# Reading a minibinder's interface with a YHS domain-containing protein

The surface that the binder covers on its target, a YHS domain-containing protein, is a patch of loops and strands bordered by helix, where aromatic rings and prolines lie among polar side chains. The binder is a helical miniprotein of 70 residues. All structures and binding outcomes here come from computation, and none has been measured.

Target sequence: MNMKKITMHVVALLITQISLAQVAPVDENNLAVGGYDVVAYFSGKATKGKAAVSVVHKGATYHFSSKENKAAFRKNPEAYLPQYGGYCAWGVAEKSSKFPVDPETFKVLDGKLYLFFNGPFNGSTFNSLEPWNANEAELLTKADNNWPKIR

Starting binder: NEEERPFTEDDQLDAFGEIYEFVLEKRRRQGLGTSKKEVYRLMDQFFELSKTAKNKKEGFERLDELLASQ

In silico complex, binder last:
Amino acid sequence: MNMKKITMHVVALLITQISLAQVAPVDENNLAVGGYDVVAYFSGKATKGKAAVSVVHKGATYHFSSKENKAAFRKNPEAYLPQYGGYCAWGVAEKSSKFPVDPETFKVLDGKLYLFFNGPFNGSTFNSLEPWNANEAELLTKADNNWPKIR
Amino acid sequence: NEEERPFTEDDQLDAFGEIYEFVLEKRRRQGLGTSKKEVYRLMDQFFELSKTAKNKKEGFERLDELLASQ
């Protein structure tokens, strides 16, 4: 095995170890989804929650914009959690990879919350929701197939 | 033949999530800031460095050097 192949195996191993050590995508303060209210998305708006209205769920902190939304989440968290662990649906579909997300870039489809990368890339902006919308049915199938392999 | 071609934009997308998680975890272990703004800044620097890399292996070596210099 030459040095180039050995180096690629080491990089893959390091990335795998990092993935196994990761909790759901949270910031340095263990705050999920940038503090956006995961219940509010289902009313059609990306809404920033309040630190005073919070729940810790499976080691991550969630903020809510109302006590009603907090209560709804506590009653059935799985109904409101974003698909694919809160990683970018396009990234799971097209790259089998865990991309970070922009909490403002979302889609609720068939009662499920999907989040998307939308940010700086290669000196410009890449909004992954655009290619997702261009081929949504196929990419949704790909993401559902890919996610169990990388979760 | 990934070993003998330039690191392309599609290669950057293929590895994007892995690079993001690697940068994030390395910064956490160093006790440095892990805001999205800071991590994206490092990734932009990496992607600029990777444009002149001969292959993916050299690209990741440059990433490791960049992170070690922070």

At the start, the binder's first helix lies across target F99, P100, F117 and F121, with acidic side chains reaching target K95. Its second helix also meets target P120 and N122. Each trial makes one or more swaps in the binder and is compared with the best design so far.

## The first helix and target residues 90 to 126

Q: What does G17P do in the middle of the first helix?

A: The modelled interface improves, and the swap is kept. The glycine made a backbone hydrogen bond to target S97, while the proline rests against target K98 and F99. The binder shifts, and its F47 leaves target F121. Proline usually disrupts helices, but here its compact ring may supply nonpolar surface that glycine lacks.

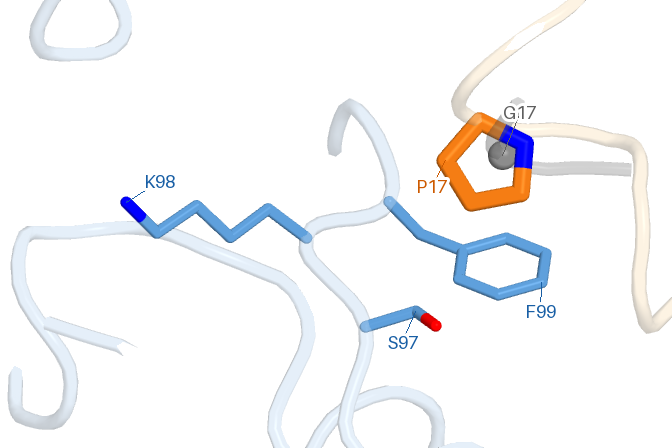
G17P beside target S97, K98 and F99, with the old side chain gray, the new one orange and the target's residues blue. The close-ups each come from a single predicted structure, whose polar contacts are dashed; the text follows the consensus of the predictions, so the two can differ.

Q: How does E4Y/L13Q fare?

A: It is inferior by the score and is dropped. Binder position 4, in a loop, has no lasting contact either way. Binder L13 lay against target W90, F121 and F126, whereas glutamine touches K95 and F121. A polar amide probably suits this aromatic cluster less well, though the swaps are not tested separately.

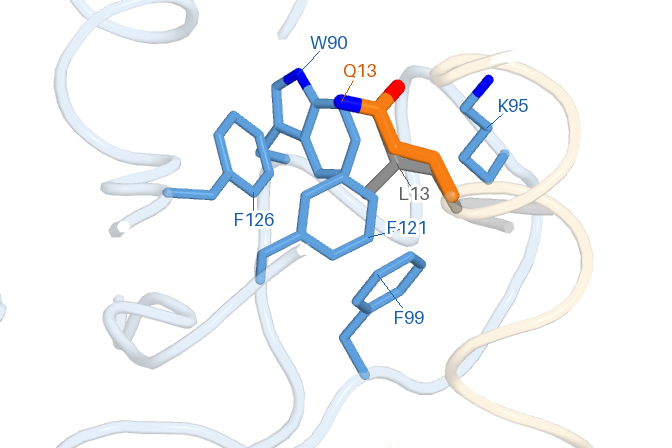
L13Q among target W90, K95, F99, F121 and F126.

## Contacts around the core

Q: What follows from D44E/F60Y, in the second and third helices?

A: The pair is predicted to be helpful and is carried forward. Binder D44 only grazed target residues 120 to 123, while the longer glutamate settles against P120. Binder F60 brushed target V11, and the tyrosine holds no regular contact. The added reach at 44 is a plausible cause, but neither swap can be credited alone.

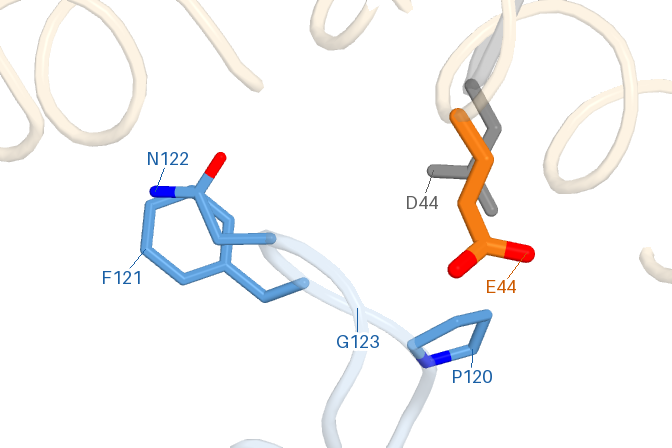
D44E next to target P120, F121, N122 and G123.

Q: What happens with Q12K/F22Y/K26Q, all in the first helix?

A: The modelled interface improves, so all three stay. Like the glutamine, binder K12 touches target F121 and hydrogen-bonds to N122, and it also lies against N122. Binder position 22 leaves target V11, and position 26 remains unengaged. Elsewhere, binder F47 gains target F121 and N122, while binder E9 loses its bond to target N122 and binder P17 leaves target S97. Closer packing around N122 may account for the gain.

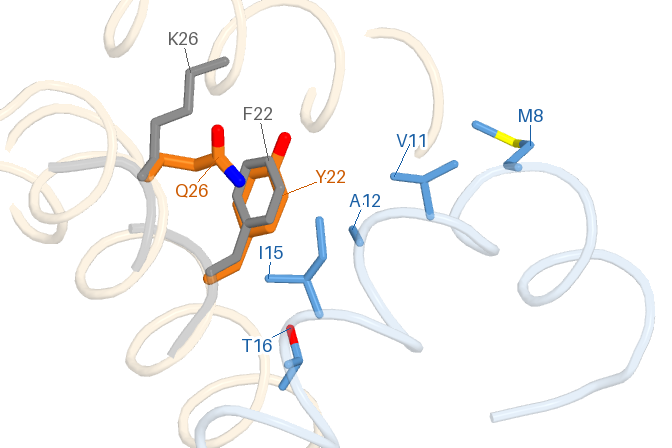
F22Y and K26Q with target M8, V11, A12, I15 and T16.

Q: What is the effect of D10Y/E44V?

A: The modelled interface deteriorates sharply, and the pair is discarded. Binder D10 formed a salt bridge with target K95, and binder E44 rested on target P120. Tyrosine cannot supply that charge, and valine has less reach than glutamate. Either loss could matter, but the variant has no reliable placement from which to read new contacts.

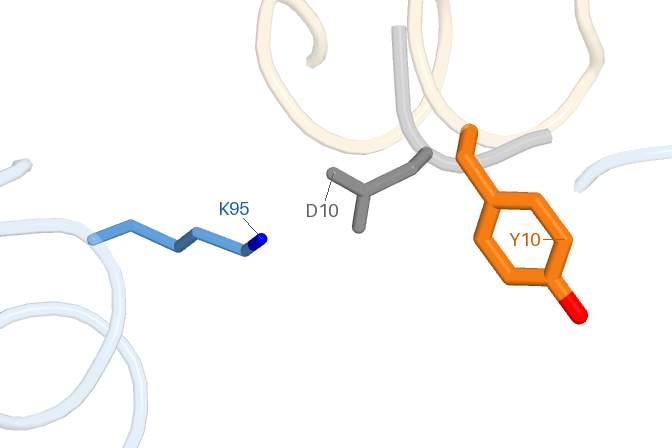
D10Y near target K95, with the variant laid onto the earlier design's pose.

## Along the first helix and its neighbors

Q: Where does Y22F/E25D leave the design?

A: It is predicted to be harmless but no better, and is not adopted. Binder F22 finds the target's L13, where tyrosine had no partner, while shortening binder E25 gives up target I15. The binder shifts, its T34 bonds to target E28, and its E44 gains target F121 and the N122 backbone. Added contacts evidently need not yield a better prediction.

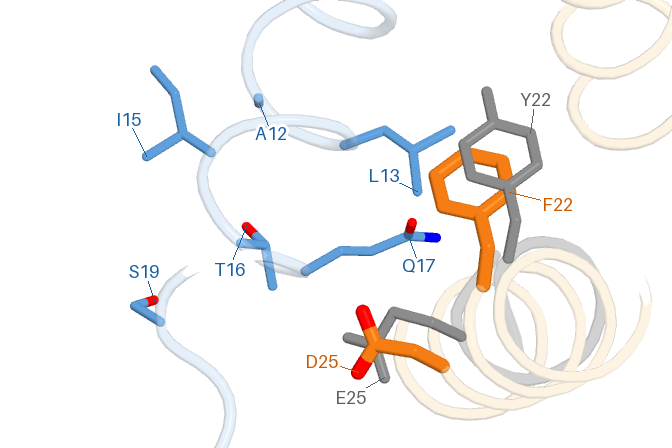
Y22F and E25D with target A12, L13, I15, T16, Q17 and S19.

Q: How does the design respond to Y20R/E21Q?

A: It is far inferior by the score, and both swaps are dropped. Binder Y20 lay on target P100, while binder E21 had no stable partner. The variant cannot be placed with confidence. Aromatic rings pair well with proline, so exchanging one for a flexible, charged arginine is the likelier cause.

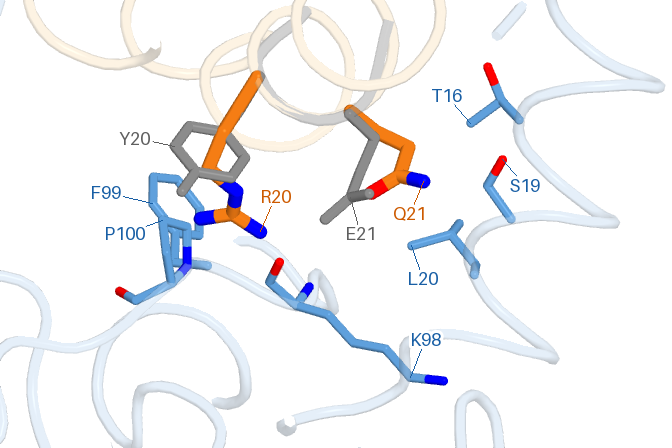
Y20R and E21Q near target K98, F99 and P100, with the variant laid onto the earlier design's pose.

Q: What comes of K12E/L13Q/R29K?

A: The set is predicted to be very harmful and is discarded. Binder E12 keeps target F121 but loses the lysine's packing and hydrogen bond with N122. Binder Q13 retains target W90, K95 and F121 but gives up F99 and F126. Binder position 29 goes from resting on target I15 to skimming target L13 and Q17. The pose moves, and binder F47 also leaves target N122. Thinner coverage of both the aromatic cluster and N122 probably contributes.

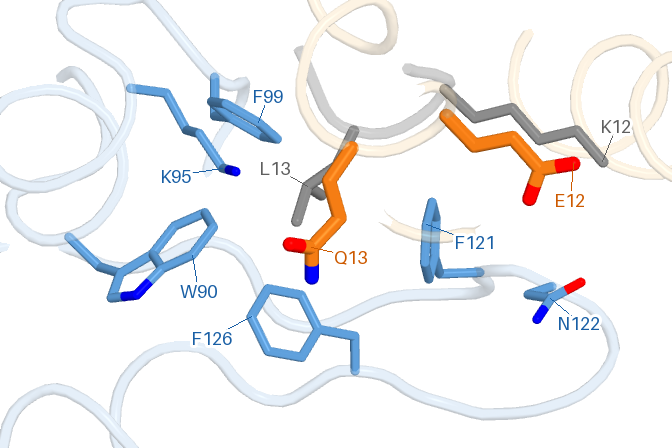
L13Q and K12E among target W90, K95, F99, F121, N122 and F126.

## Around target F121

Q: What does F16M/E25I/F47Y do?

A: The modelled interface deteriorates, so the best design so far stands. Binder F16 spanned target F99, P100, F117 and F121, and methionine misses P100. Binder position 25 loses target I15, while Y47 keeps the phenylalanine's partners, target F121 and N122. Binder K12 no longer packs against target N122. A broad ring may fill the space at 16 better than a slender chain.

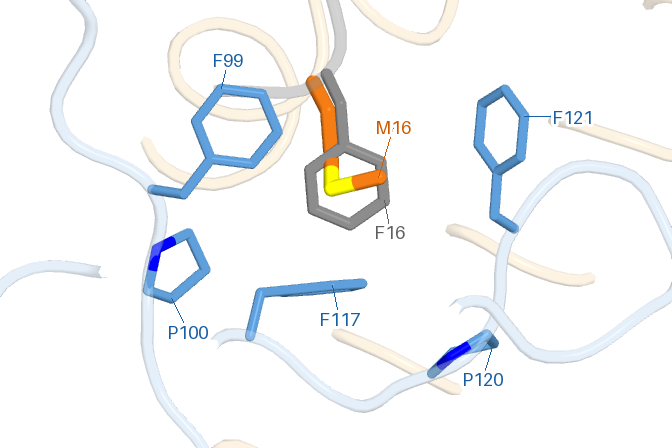
F16M with target F99, P100, F117, P120 and F121.

Q: How does E9K/E18D compare?

A: It is superior by the score, and both swaps are kept. Binder position 9 lies against target F121 as either residue, and position 18 has no lasting partner. With a shift in pose, binder E44 gains target F121 and hydrogen bonds to the backbone of N122 and G123. These may help, although similar gains accompanied Y22F/E25D without benefit, so the cause is uncertain.

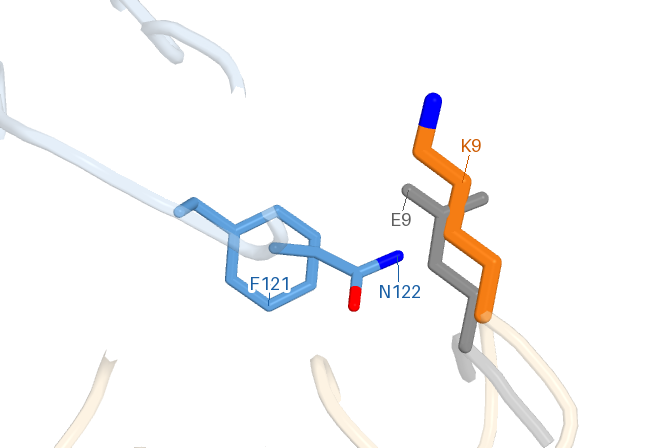
E9K beside target F121 and N122.

Q: What about F16M/Y22P?

A: This pair is predicted to be very harmful and is not kept. Binder M16 again misses target P100. Position 22 has no steady partner before or after, but proline there may distort the helix. As the pose shifts, binder L13, P17 and E44 lose target K95, K98 and P120, respectively. New contacts from binder Y20 to the target K98 backbone and from binder M43 to target F117 do not appear to compensate.

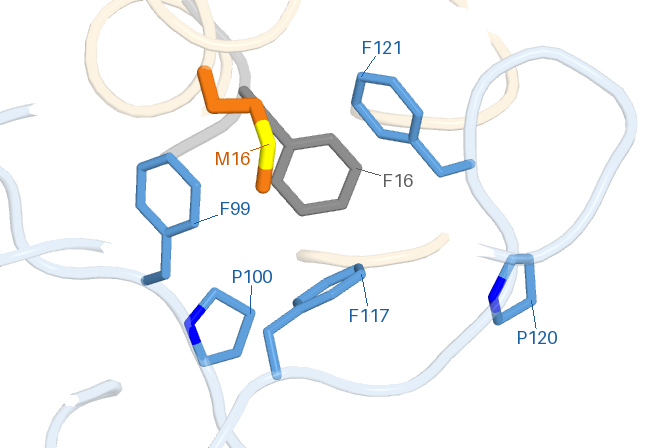
F16M among target F99, P100, F117, P120 and F121.

## The rim and the surface around target P100

Q: What results from E21R/E25V/T34M?

A: The modelled interface deteriorates greatly, and the swaps are dropped. Binder positions 21 and 25 hold no regular contact in either design, and loop position 34 only grazes target E28 in both. The pose shifts, but the contacts do not explain the loss.

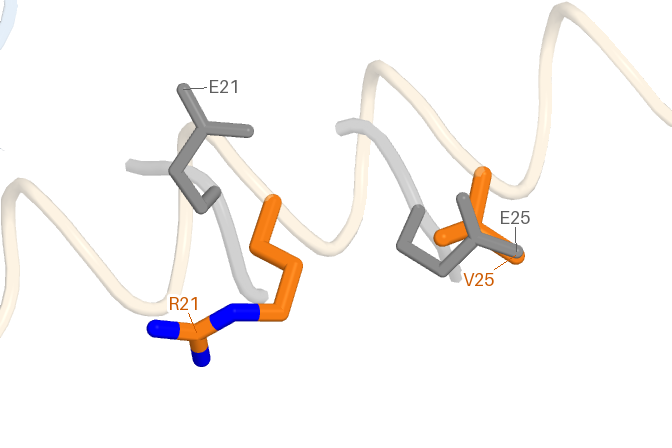
E21R and E25V, with the old binder laid onto the new pose and no target residue close enough to be drawn.

Q: What happens when P17G/Y60F restores two starting residues?

A: The result is far inferior by the score and is discarded. Binder P17 sat against target S97, K98 and F99, which glycine hardly reaches, and the pose moves. Binder position 60 is unengaged either way. Together with the G17P trial, this suggests that the proline ring is the main difference.

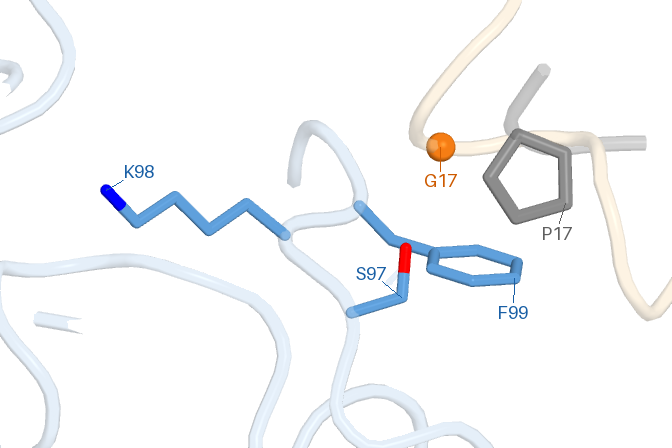
P17G beside target S97, K98 and F99.

Q: How does E3L/Y20R/F47Y fare?

A: It is predicted to be very harmful, so none of it is kept. Binder E3 had no stable partner, binder Y20 covered target P100, and binder F47 met target F121 and N122. No trustworthy pose emerges. Both variants carrying Y20R share this fate, which implicates the arginine without isolating it.

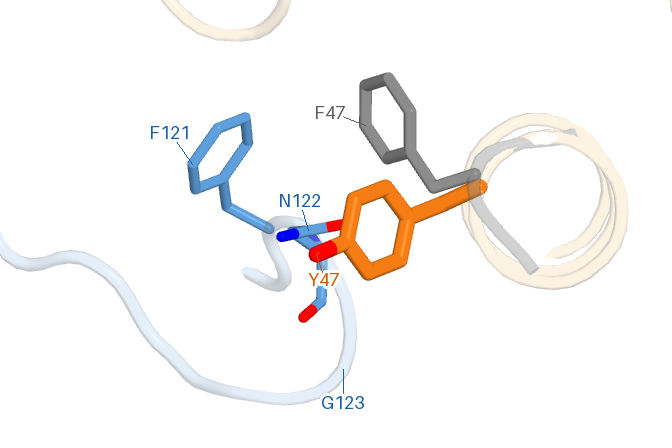
F47Y near target F121, N122 and G123, with the variant laid onto the earlier design's pose.

Q: What does A15M do on its own?

A: The modelled interface deteriorates, and the alanine stays. Neither residue holds a contact with the target, yet the binder shifts and its L13 loses target K95 and F99. The bulkier side chain may disturb how the first helix sits.

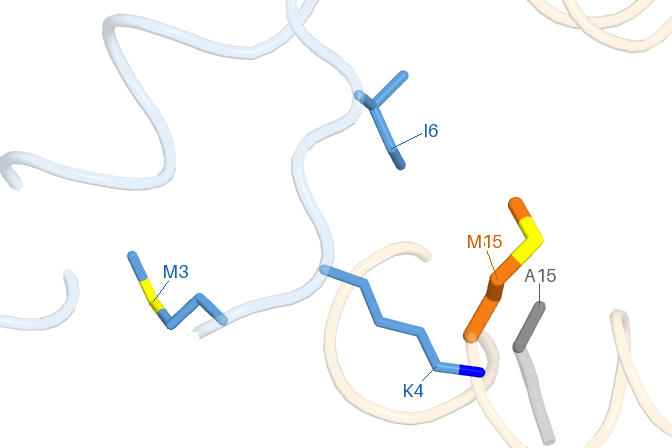
A15M with target M3, K4 and I6.

Q: What is the effect of P17M/Y40L?

A: The pair is far inferior by the score and is dropped. The binder takes a different pose. Of the proline's partners, target S97, K98 and F99, binder M17 retains only K98. Binder Y40 bridged target P100, F117 and P120, while leucine reaches only P100. Both rings probably help to seat the binder, though their shares cannot be separated.

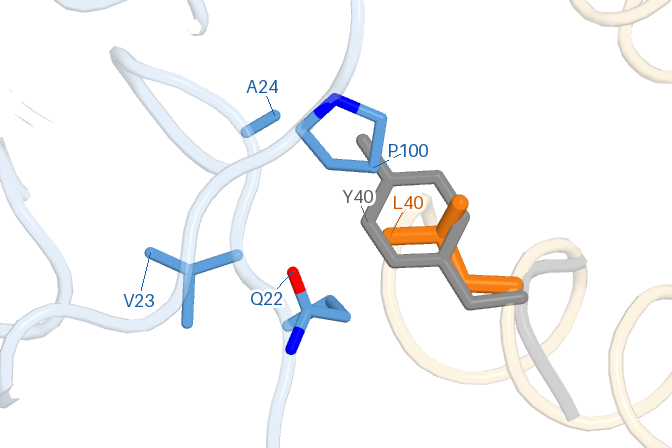
Y40L with target Q22, V23, A24 and P100, with the old binder laid onto the new pose.

## The whole interface

The best design overall carries G17P, D44E/F60Y, Q12K/F22Y/K26Q and E9K/E18D. It is far superior to the start by the score, and its interface is predicted with confidence.

Final binder: NEEERPFTKDDKLDAFPDIYEYVLEQRRRQGLGTSKKEVYRLMEQFFELSKTAKNKKEGYERLDELLASQ

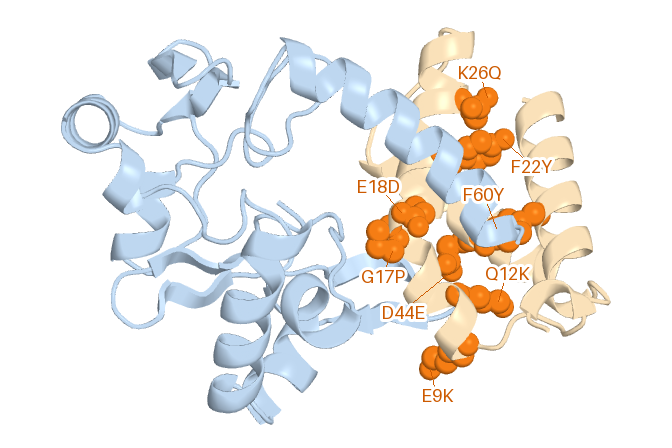
The final complex, with the target pale blue, the binder pale orange and the side chains that differ from the start as orange spheres.

The predictions favor nonpolar cover over the target's aromatic rings and prolines. That means leucine at binder position 13 against target W90, F99, F121 and F126, and phenylalanine at 16 over target F99, P100, F117 and F121. Tyrosines at binder positions 20 and 40 meet target P100, and binder F47 meets target F121. The most direct evidence is for a compact proline at binder position 17, against target residues 97 to 99.

Around this core, the favored design places lysines at binder positions 9 and 12 on target F121, the latter also bonding to N122. A glutamate at binder position 44 reaches the backbone of target N122 and G123. Binder D14 pairs with target K95 and binder K36 with the target V101 backbone, though neither is varied.

The predictions argue against a polar residue at binder position 13, the loss of rings at 16, 17, 20 or 40, and added bulk at 15. They also discourage removing the acids at 10 and 44 together, or placing proline at 22. Most of these lessons rest on combined swaps, so they remain inferences about predicted binding.